A minibinder for the allergen Asp f 15

The target, Asp f 15, had this sequence: MKFTTPISLISLFVSSALAAPTPENEARDAIPVSVSYDPRYDNAGTSMNDVSCSNGVNGLVTKWPTFGSVPGFARIGGAPTIPGWNSPNCGKCYKLQYEQNTIYVTAIDAAPGGFNIATSAMDQLTNGMAVELGRVQATYEEADPSHCASGV

The starting binder, 69 residues long, had this one: MEIEYDGYRIEIDRNEDGDVHLFLFPSDVAMSDANPYRFIRRADGPDPEQLTSGDDPDARRVAEEVLAQ

Here is the predicted structure of the unmutated complex.
Amino acid sequence: MKFTTPISLISLFVSSALAAPTPENEARDAIPVSVSYDPRYDNAGTSMNDVSCSNGVNGLVTKWPTFGSVPGFARIGGAPTIPGWNSPNCGKCYKLQYEQNTIYVTAIDAAPGGFNIATSAMDQLTNGMAVELGRVQATYEEADPSHCASGV
Amino acid sequence: MEIEYDGYRIEIDRNEDGDVHLFLFPSDVAMSDANPYRFIRRADGPDPEQLTSGDDPDARRVAEEVLAQ
Repeated sequence: MKFTTPISLISLFVSSALAAPTPENEARDAIPVSVSYDPRYDNAGTSMNDVSCSNGVNGLVTKWPTFGSVPGFARIGGAPTIPGWNSPNCGKCYKLQYEQNTIYVTAIDAAPGGFNIATSAMDQLTNGMAVELGRVQATYEEADPSHCASGV
Repeated sequence: MEIEYDGYRIEIDRNEDGDVHLFLFPSDVAMSDANPYRFIRRADGPDPEQLTSGDDPDARRVAEEVLAQ
């Protein structure tokens, strides 16, 4: 006569929290910075000759004659890393982080007080609150230009 | 180049074509807390133009006085 095997007890598993990434994965230090907006950066037709990154060997006008020709427009603006005319930082891509939001902006202009970006870009950074907030405290770091082109 | 003039801290930047950019910061506000008024005098243009949104007659007067120097 064959006997059936007894039913095995199923062990309950308690899910554990996943380990957070370690600090050593931060290859770049995010730098505290203010971010504000100016609606002139939303204007695709504006000449690159109107900003600090216009002409000169580091200028952008030959490559991008108007704001609208910049890859990733309207995620553009002035950066505090550009002290003035013909900076070697002209055209660099910056990752801006505010709360849970990240955007990538192309630096086309001097902004000695902090980032000054298109209103539409600051709305992306602030969940549509650019005008209401006016200015936020965020962080920045340099990013690969592919992020500015794609937006991610 | 930085100067102080009539209640503003003014940064002055000139390109190789002779265009002059001005950044006007109110002297009573930290630079990280203010958007400067921006003006340009083009080397071949007659009048300075404001590059920032929003009119401020006092900032315009100051910019015109500085650029007339």

The site combined nonpolar patches at target V51, W85, A110 and P112 with polar ones around target S34, S36, D38, R40, D50, D109 and R135. The binder met it with side chains from its second, third and fourth strands and with several loops. All structures and outcomes here came from computational prediction, so they are plausible estimates and not measurements. Each variant was compared with the template, the best design up to that point, and every mutation refers to the binder.

Variant 1. D13M with F23Y was a much poorer predicted binder, and the template stayed. On the second strand, binder D13 had rested against target G84 and hydrogen-bonded to the backbone of target W85. On the third, binder F23 had covered target A110 and P112. The variant could not be placed reliably. Methionine cannot replace aspartate's hydrogen bond, and tyrosine adds a hydroxyl that needs a partner, so either could have been responsible.

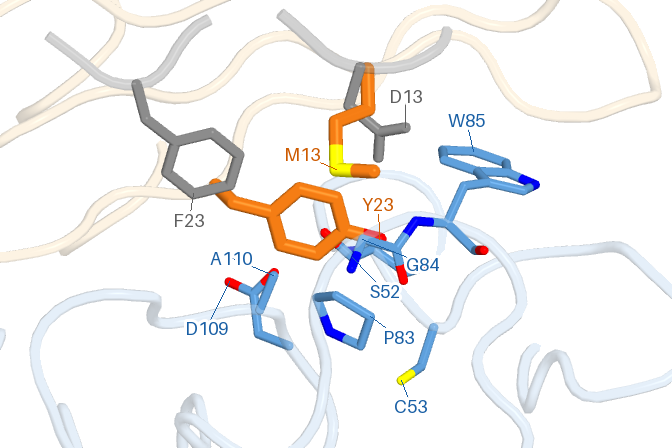
F23Y and D13M laid onto the template's pose near target G84, W85, D109 and A110, with old side chains gray, new ones orange and target residues blue. Dashes in these pictures mark polar contacts in a single prediction; the text counts only contacts that most of the models share.

Variant 2. F25M with N35T left predicted binding about level, and neither was kept. Binder F25, on the third strand, had leaned on target P112, whereas methionine found no stable contact. At loop position 35, threonine hydrogen-bonded to target S36 and R135 just as asparagine had. The mutations could have been individually neutral or could have offset each other.

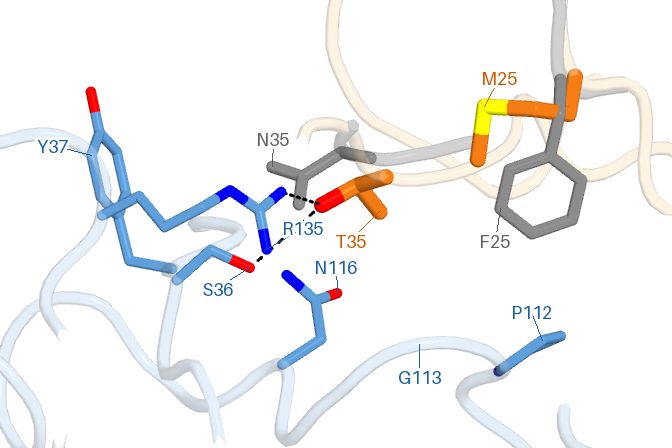
N35T and F25M with target S36, P112 and R135.

Variant 3. N15I was inferior by the score and was dropped. Binder N15, on the second strand, had lain against target W85, and with isoleucine no dependable binding mode emerged. A hydrophobic side chain might seem natural beside tryptophan, but the flat amide may have fitted the ring better than a branched one could.

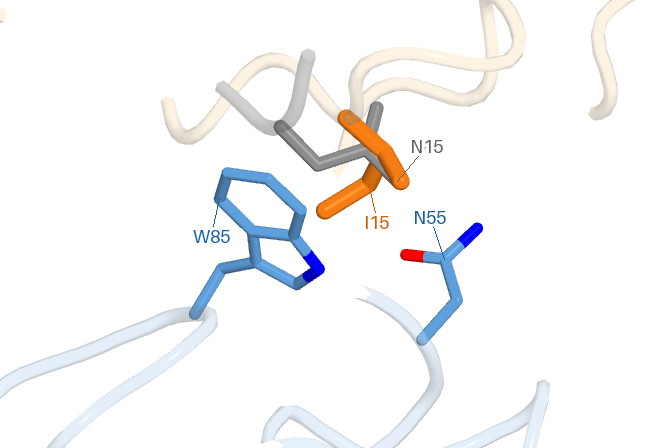
N15I with target N55 and W85.

Variant 4. F23A brought a large predicted loss and was discarded. Alanine removed the ring that had covered target A110 and P112, and the binder's placement became uncertain. Aromatic rings pack well against proline, and a methyl group probably left this patch unfilled.

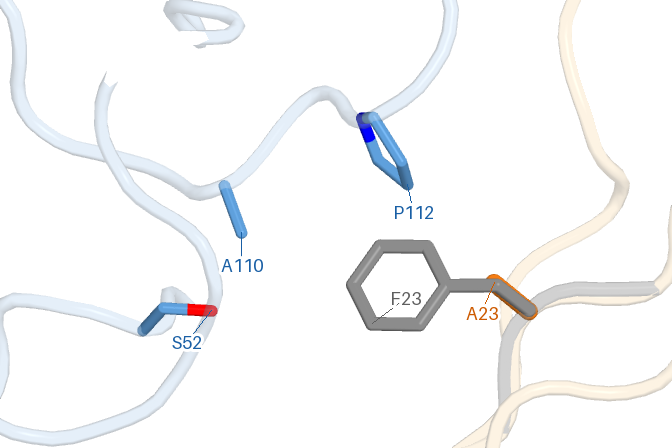
F23A laid onto the template's pose beside target S52, A110 and P112.

Variant 5. D17I with S53E was expected to reduce affinity sharply, so the template stood. These binder loop residues had both made hydrogen bonds, D17 to target N55 and S53 to target D38, with the serine also touching target P39. No trustworthy complex was obtained. Isoleucine has no polar group to offer, and glutamate would bring negative charge toward an aspartate, but the two effects were not separated.

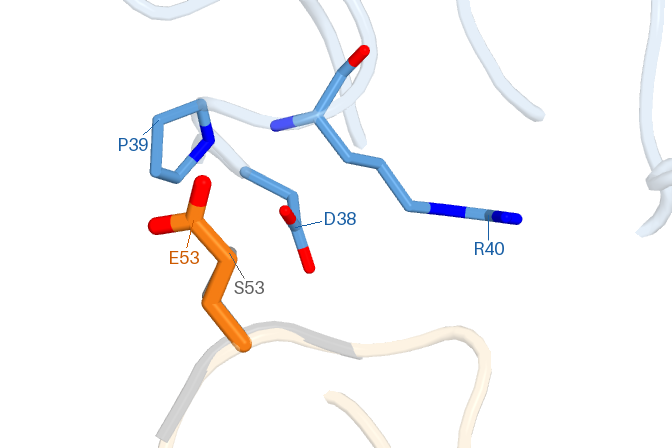
S53E laid onto the template's pose near target D38, P39 and R40.

Variant 6. D33V with R38N was far inferior by the score and was set aside. Binder D33, in a loop, had only grazed target R135, while binder R38, on the fourth strand, had formed a salt bridge with target D109. The variant had no well-defined position on the target. Losing the arginine's charge and reach was the likelier cause, though neither mutation was tested alone.

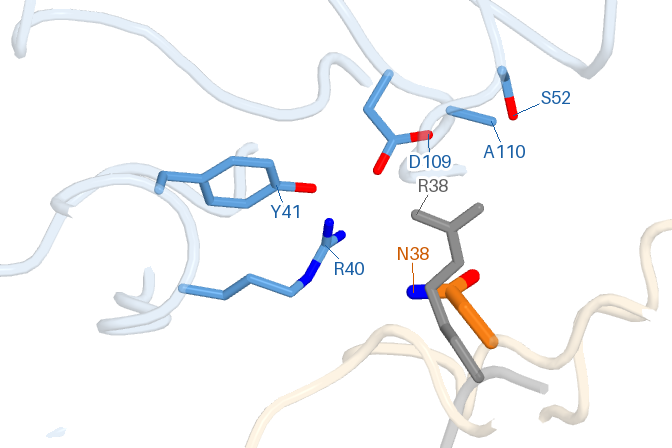
R38N with target Y41, D109 and A110.

Variant 7. H21R was a better predicted binder and became the template. On the third strand, histidine had simply rested on target V51. Arginine lay along target V51 and S52 and hydrogen-bonded to the backbone of target N49 and V51, a bond to N49 having previously come from binder R42. Binder R38 also gained hydrogen bonds to target N116 and the backbone of target A110. Arginine's length probably let it combine packing with hydrogen bonds to backbone carbonyls.

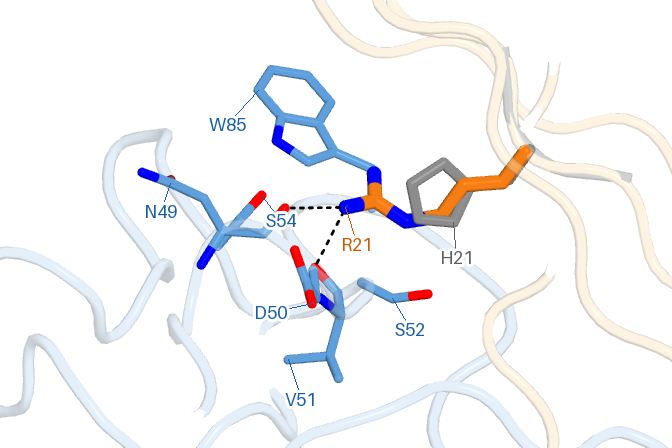
H21R with target N49, D50, V51 and S52.

Variant 8. E49R gave a large predicted loss and was not retained. Binder E49, in a loop, had no stable contact in this template, while arginine formed a salt bridge with target D50. However, binder R21 traded its bond to the target N49 backbone for one to target S52, and binder D13 and E16 lost contact with target G84 and W85, respectively. The new charge pair may have pulled the binder out of a better fit.

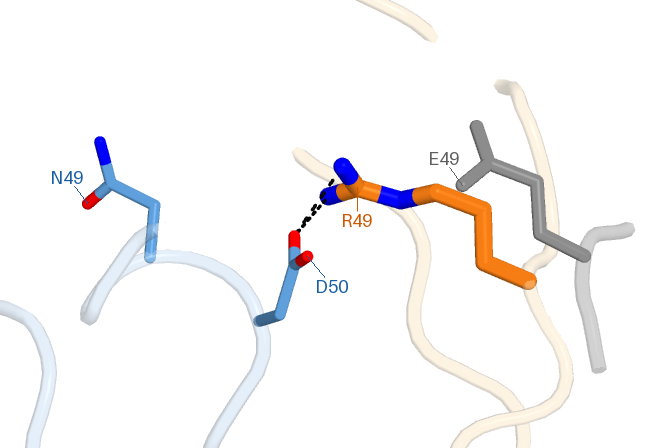
E49R with target N49 and D50.

Variant 9. R42E was a far poorer predicted binder, leaving the template in place. Binder R42, in a loop, had paired with target D50, and after the charge reversal no convincing complex remained. Replacing attraction with repulsion was the straightforward explanation.

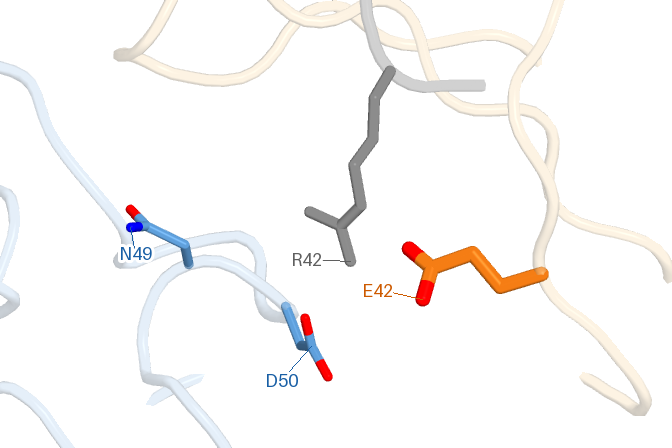
R42E laid onto the template's pose beside target N49 and D50.

Variant 10. A34V with T52S yielded a predicted gain, and both loop mutations were carried forward. Binder V34 kept alanine's backbone hydrogen bond to target R135. Binder T52 had only brushed target D38 and R40, whereas serine bonded to target R40 through its own backbone. Binder N35 also reached the backbone of target Y37. The smaller serine may have let its loop settle closer, but the credit belonged to the pair.

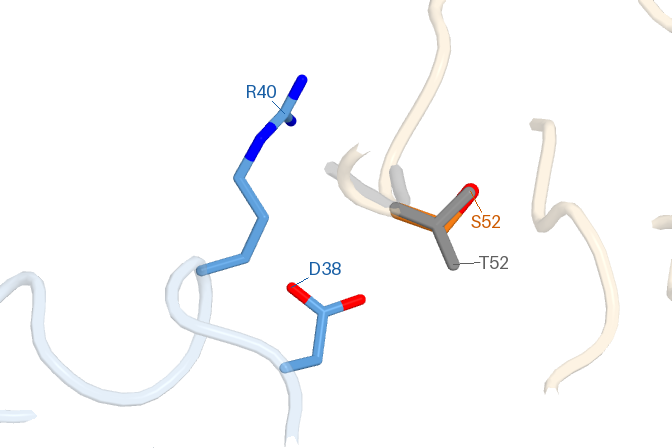
T52S with target D38 and R40.

Variant 11. N35T, this time alone, was superior by the score and joined the template. Threonine kept the hydrogen bonds to target S36 and R135 and gave up the one to the target Y37 backbone, so the contacts did not explain the gain. Its branched side chain may have steadied the loop. In variant 2, F25M or the different template could have hidden the benefit.

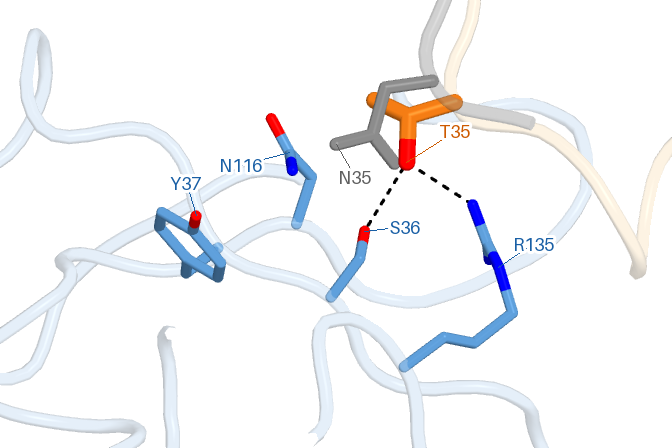
N35T with target S36, Y37 and R135.

Variant 12. R14H with L51F was expected to reduce affinity greatly and was not adopted. Binder position 14, on the second strand, only skimmed target W85 before and after. In the loop, binder L51 had rested on target D50, while phenylalanine spread across target R40, Y41, D50, V51 and F67. Yet binder R21 lost its bonds to the target backbone, and binder R38 lost a salt bridge with target D38. The larger ring may have gained contact at the expense of these polar anchors, though R14H could also have contributed.

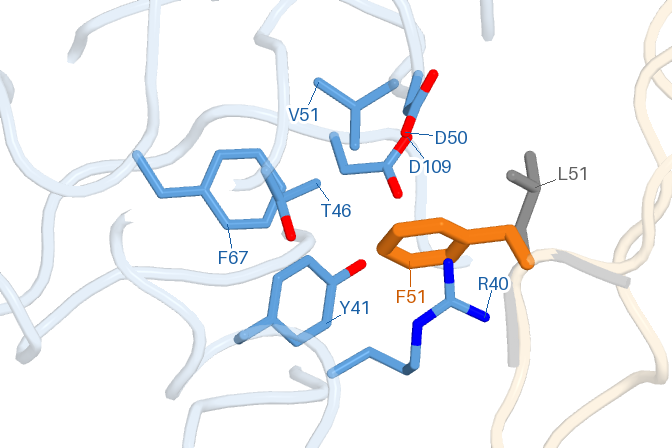
L51F with target R40, Y41, D50, V51 and F67.

Variant 13. S32D produced a large predicted loss, and the serine was kept. The loop backbone at binder S32 had hydrogen-bonded to target S34, but aspartate made only glancing contact with target S34, G113 and R135. Binder S52 also lost its backbone bond to target R40. Even with an arginine nearby, the larger, charged side chain seemed to unseat the loop.

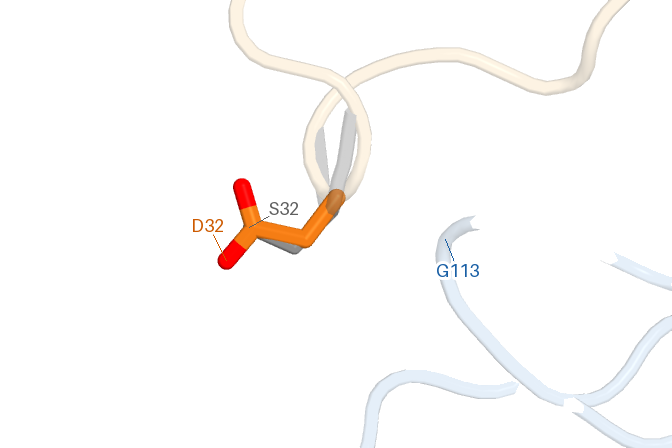
S32D beside target G113.

Variant 14. D13S with F23Y was much inferior by the score and went no further. Binder S13 preserved the hydrogen bond to the target W85 backbone but no longer packed against target G84. Binder Y23 hydrogen-bonded to target S52 and D109 and stayed on target A110, but left target P112. Together with variants 1 and 4, this suggested that phenylalanine suited the patch best, although tyrosine was never tried without a mutation at binder position 13.

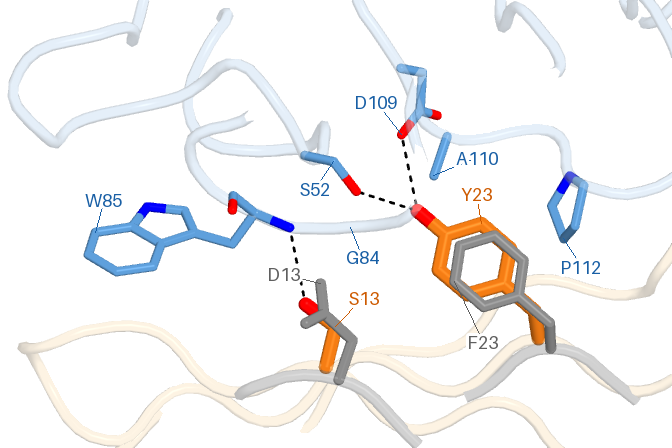
F23Y and D13S with target S52, G84, W85, D109, A110 and P112.

Variant 15. S52D with S53Y was a much poorer predicted binder, and the template was unchanged. Binder D52 lost serine's backbone bond to target R40 and sat near the like charge of target D38. Binder Y53 packed against target Y37 and P39 but gave up serine's hydrogen bonds to target D38. Binder R21 also left the target backbone for a salt bridge with target D109. Small, neutral residues apparently suited this loop better.

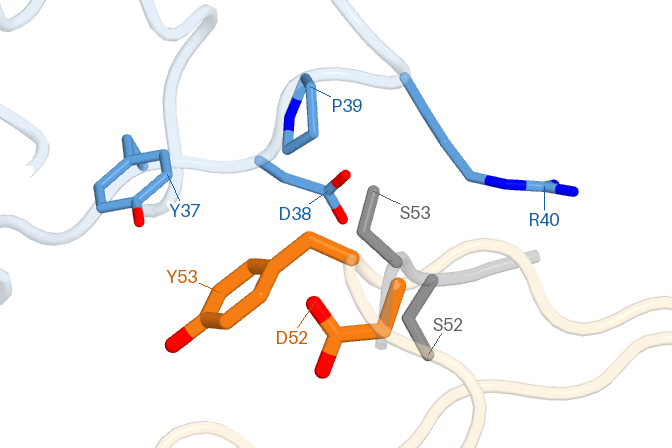
S53Y and S52D with target Y37, D38, P39 and R40.

Variant 16. E49R, retried on the newer template, again gave a large predicted loss and was dropped. The salt bridge to target D50 reappeared where glutamate had made no lasting contact. Once more binder D13 left target G84 and binder E16 left target W85, supporting the idea that this charge pair disturbed the fit elsewhere.

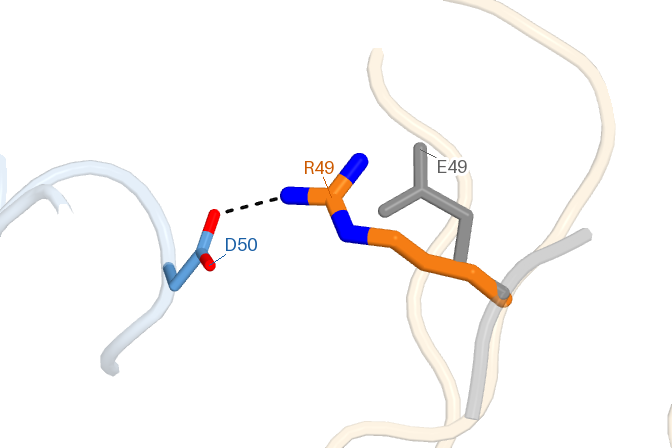
E49R beside target D50.

Variant 17. R21H with T35N restored the starting residues and was far inferior by the score, so R21 and T35 stayed in the binder. Histidine touched only target V51, without arginine's bonds to the backbone, and binder R38 lost its hold on target D38 and Y41. Asparagine regained its bond to the target Y37 backbone to no evident benefit. The result agreed with variants 7 and 11.

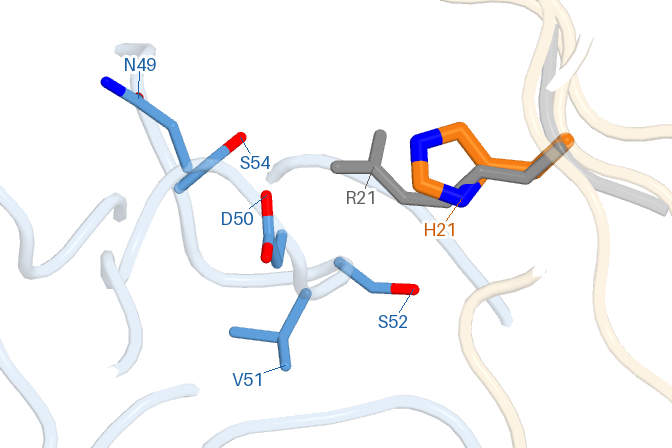
R21H with target N49, V51 and S52.

Variant 18. E11Y with L24V was expected to enhance affinity and became the template. Binder E11, on the second strand, had touched target P112, but tyrosine made no persistent contact. Binder position 24, on the third strand, made none as either leucine or valine. The contacts therefore offered no explanation. Both new residues favor strands and may have stabilized the binder's sheet.

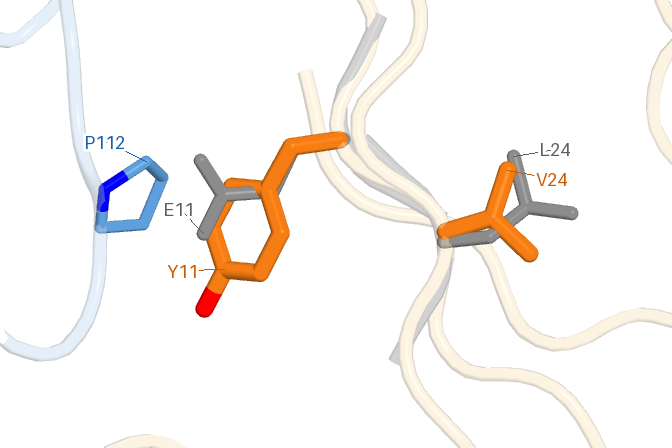
E11Y and L24V with target P112.

The best design overall was variant 18, carrying E11Y, H21R, L24V, A34V, N35T and T52S. It was a far better predicted binder than the start, with a confidently modelled interface.

Its sequence was: MEIEYDGYRIYIDRNEDGDVRLFVFPSDVAMSDVTPYRFIRRADGPDPEQLSSGDDPDARRVAEEVLAQ

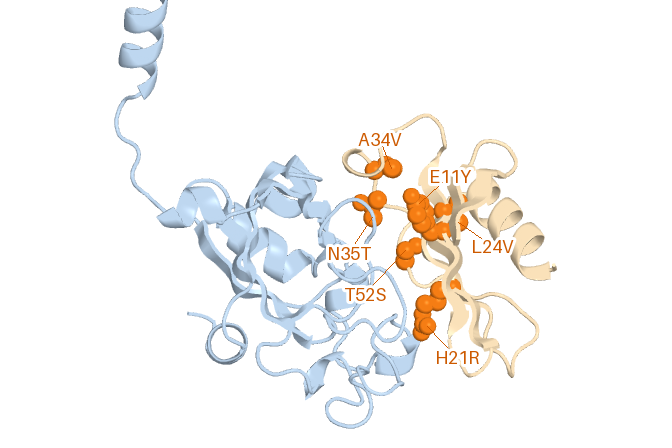
The final complex, with the target pale blue, the binder pale orange and side chains that differ from the start as orange spheres.

For this target, the predictions favored arginines at particular binder positions: R21 to reach the backbone of target N49 and V51, R38 to pair with target D38 and D109, and R42 to pair with target D50. They favored phenylalanine at binder position 23 over target A110 and P112, with binder F25 alongside. Around target W85 and N55, the preferred designs kept polar binder residues D13, N15 and D17, though only N15 was tested alone.

In the binder's loops, the predictions favored small, neutral side chains: S32 by target S34, T35 by target S36 and R135, and S52 and S53 by target D38 to R40. They argued against acids at binder positions 32 and 42, arginine at 49, alanine at 23 and isoleucine at 15. On evidence from paired mutations only, they also disfavored acids at 52 or 53 and aromatic rings at 51 or 53. Extra contacts were best avoided when they displaced the packing and backbone hydrogen bonds already holding the modelled complex together.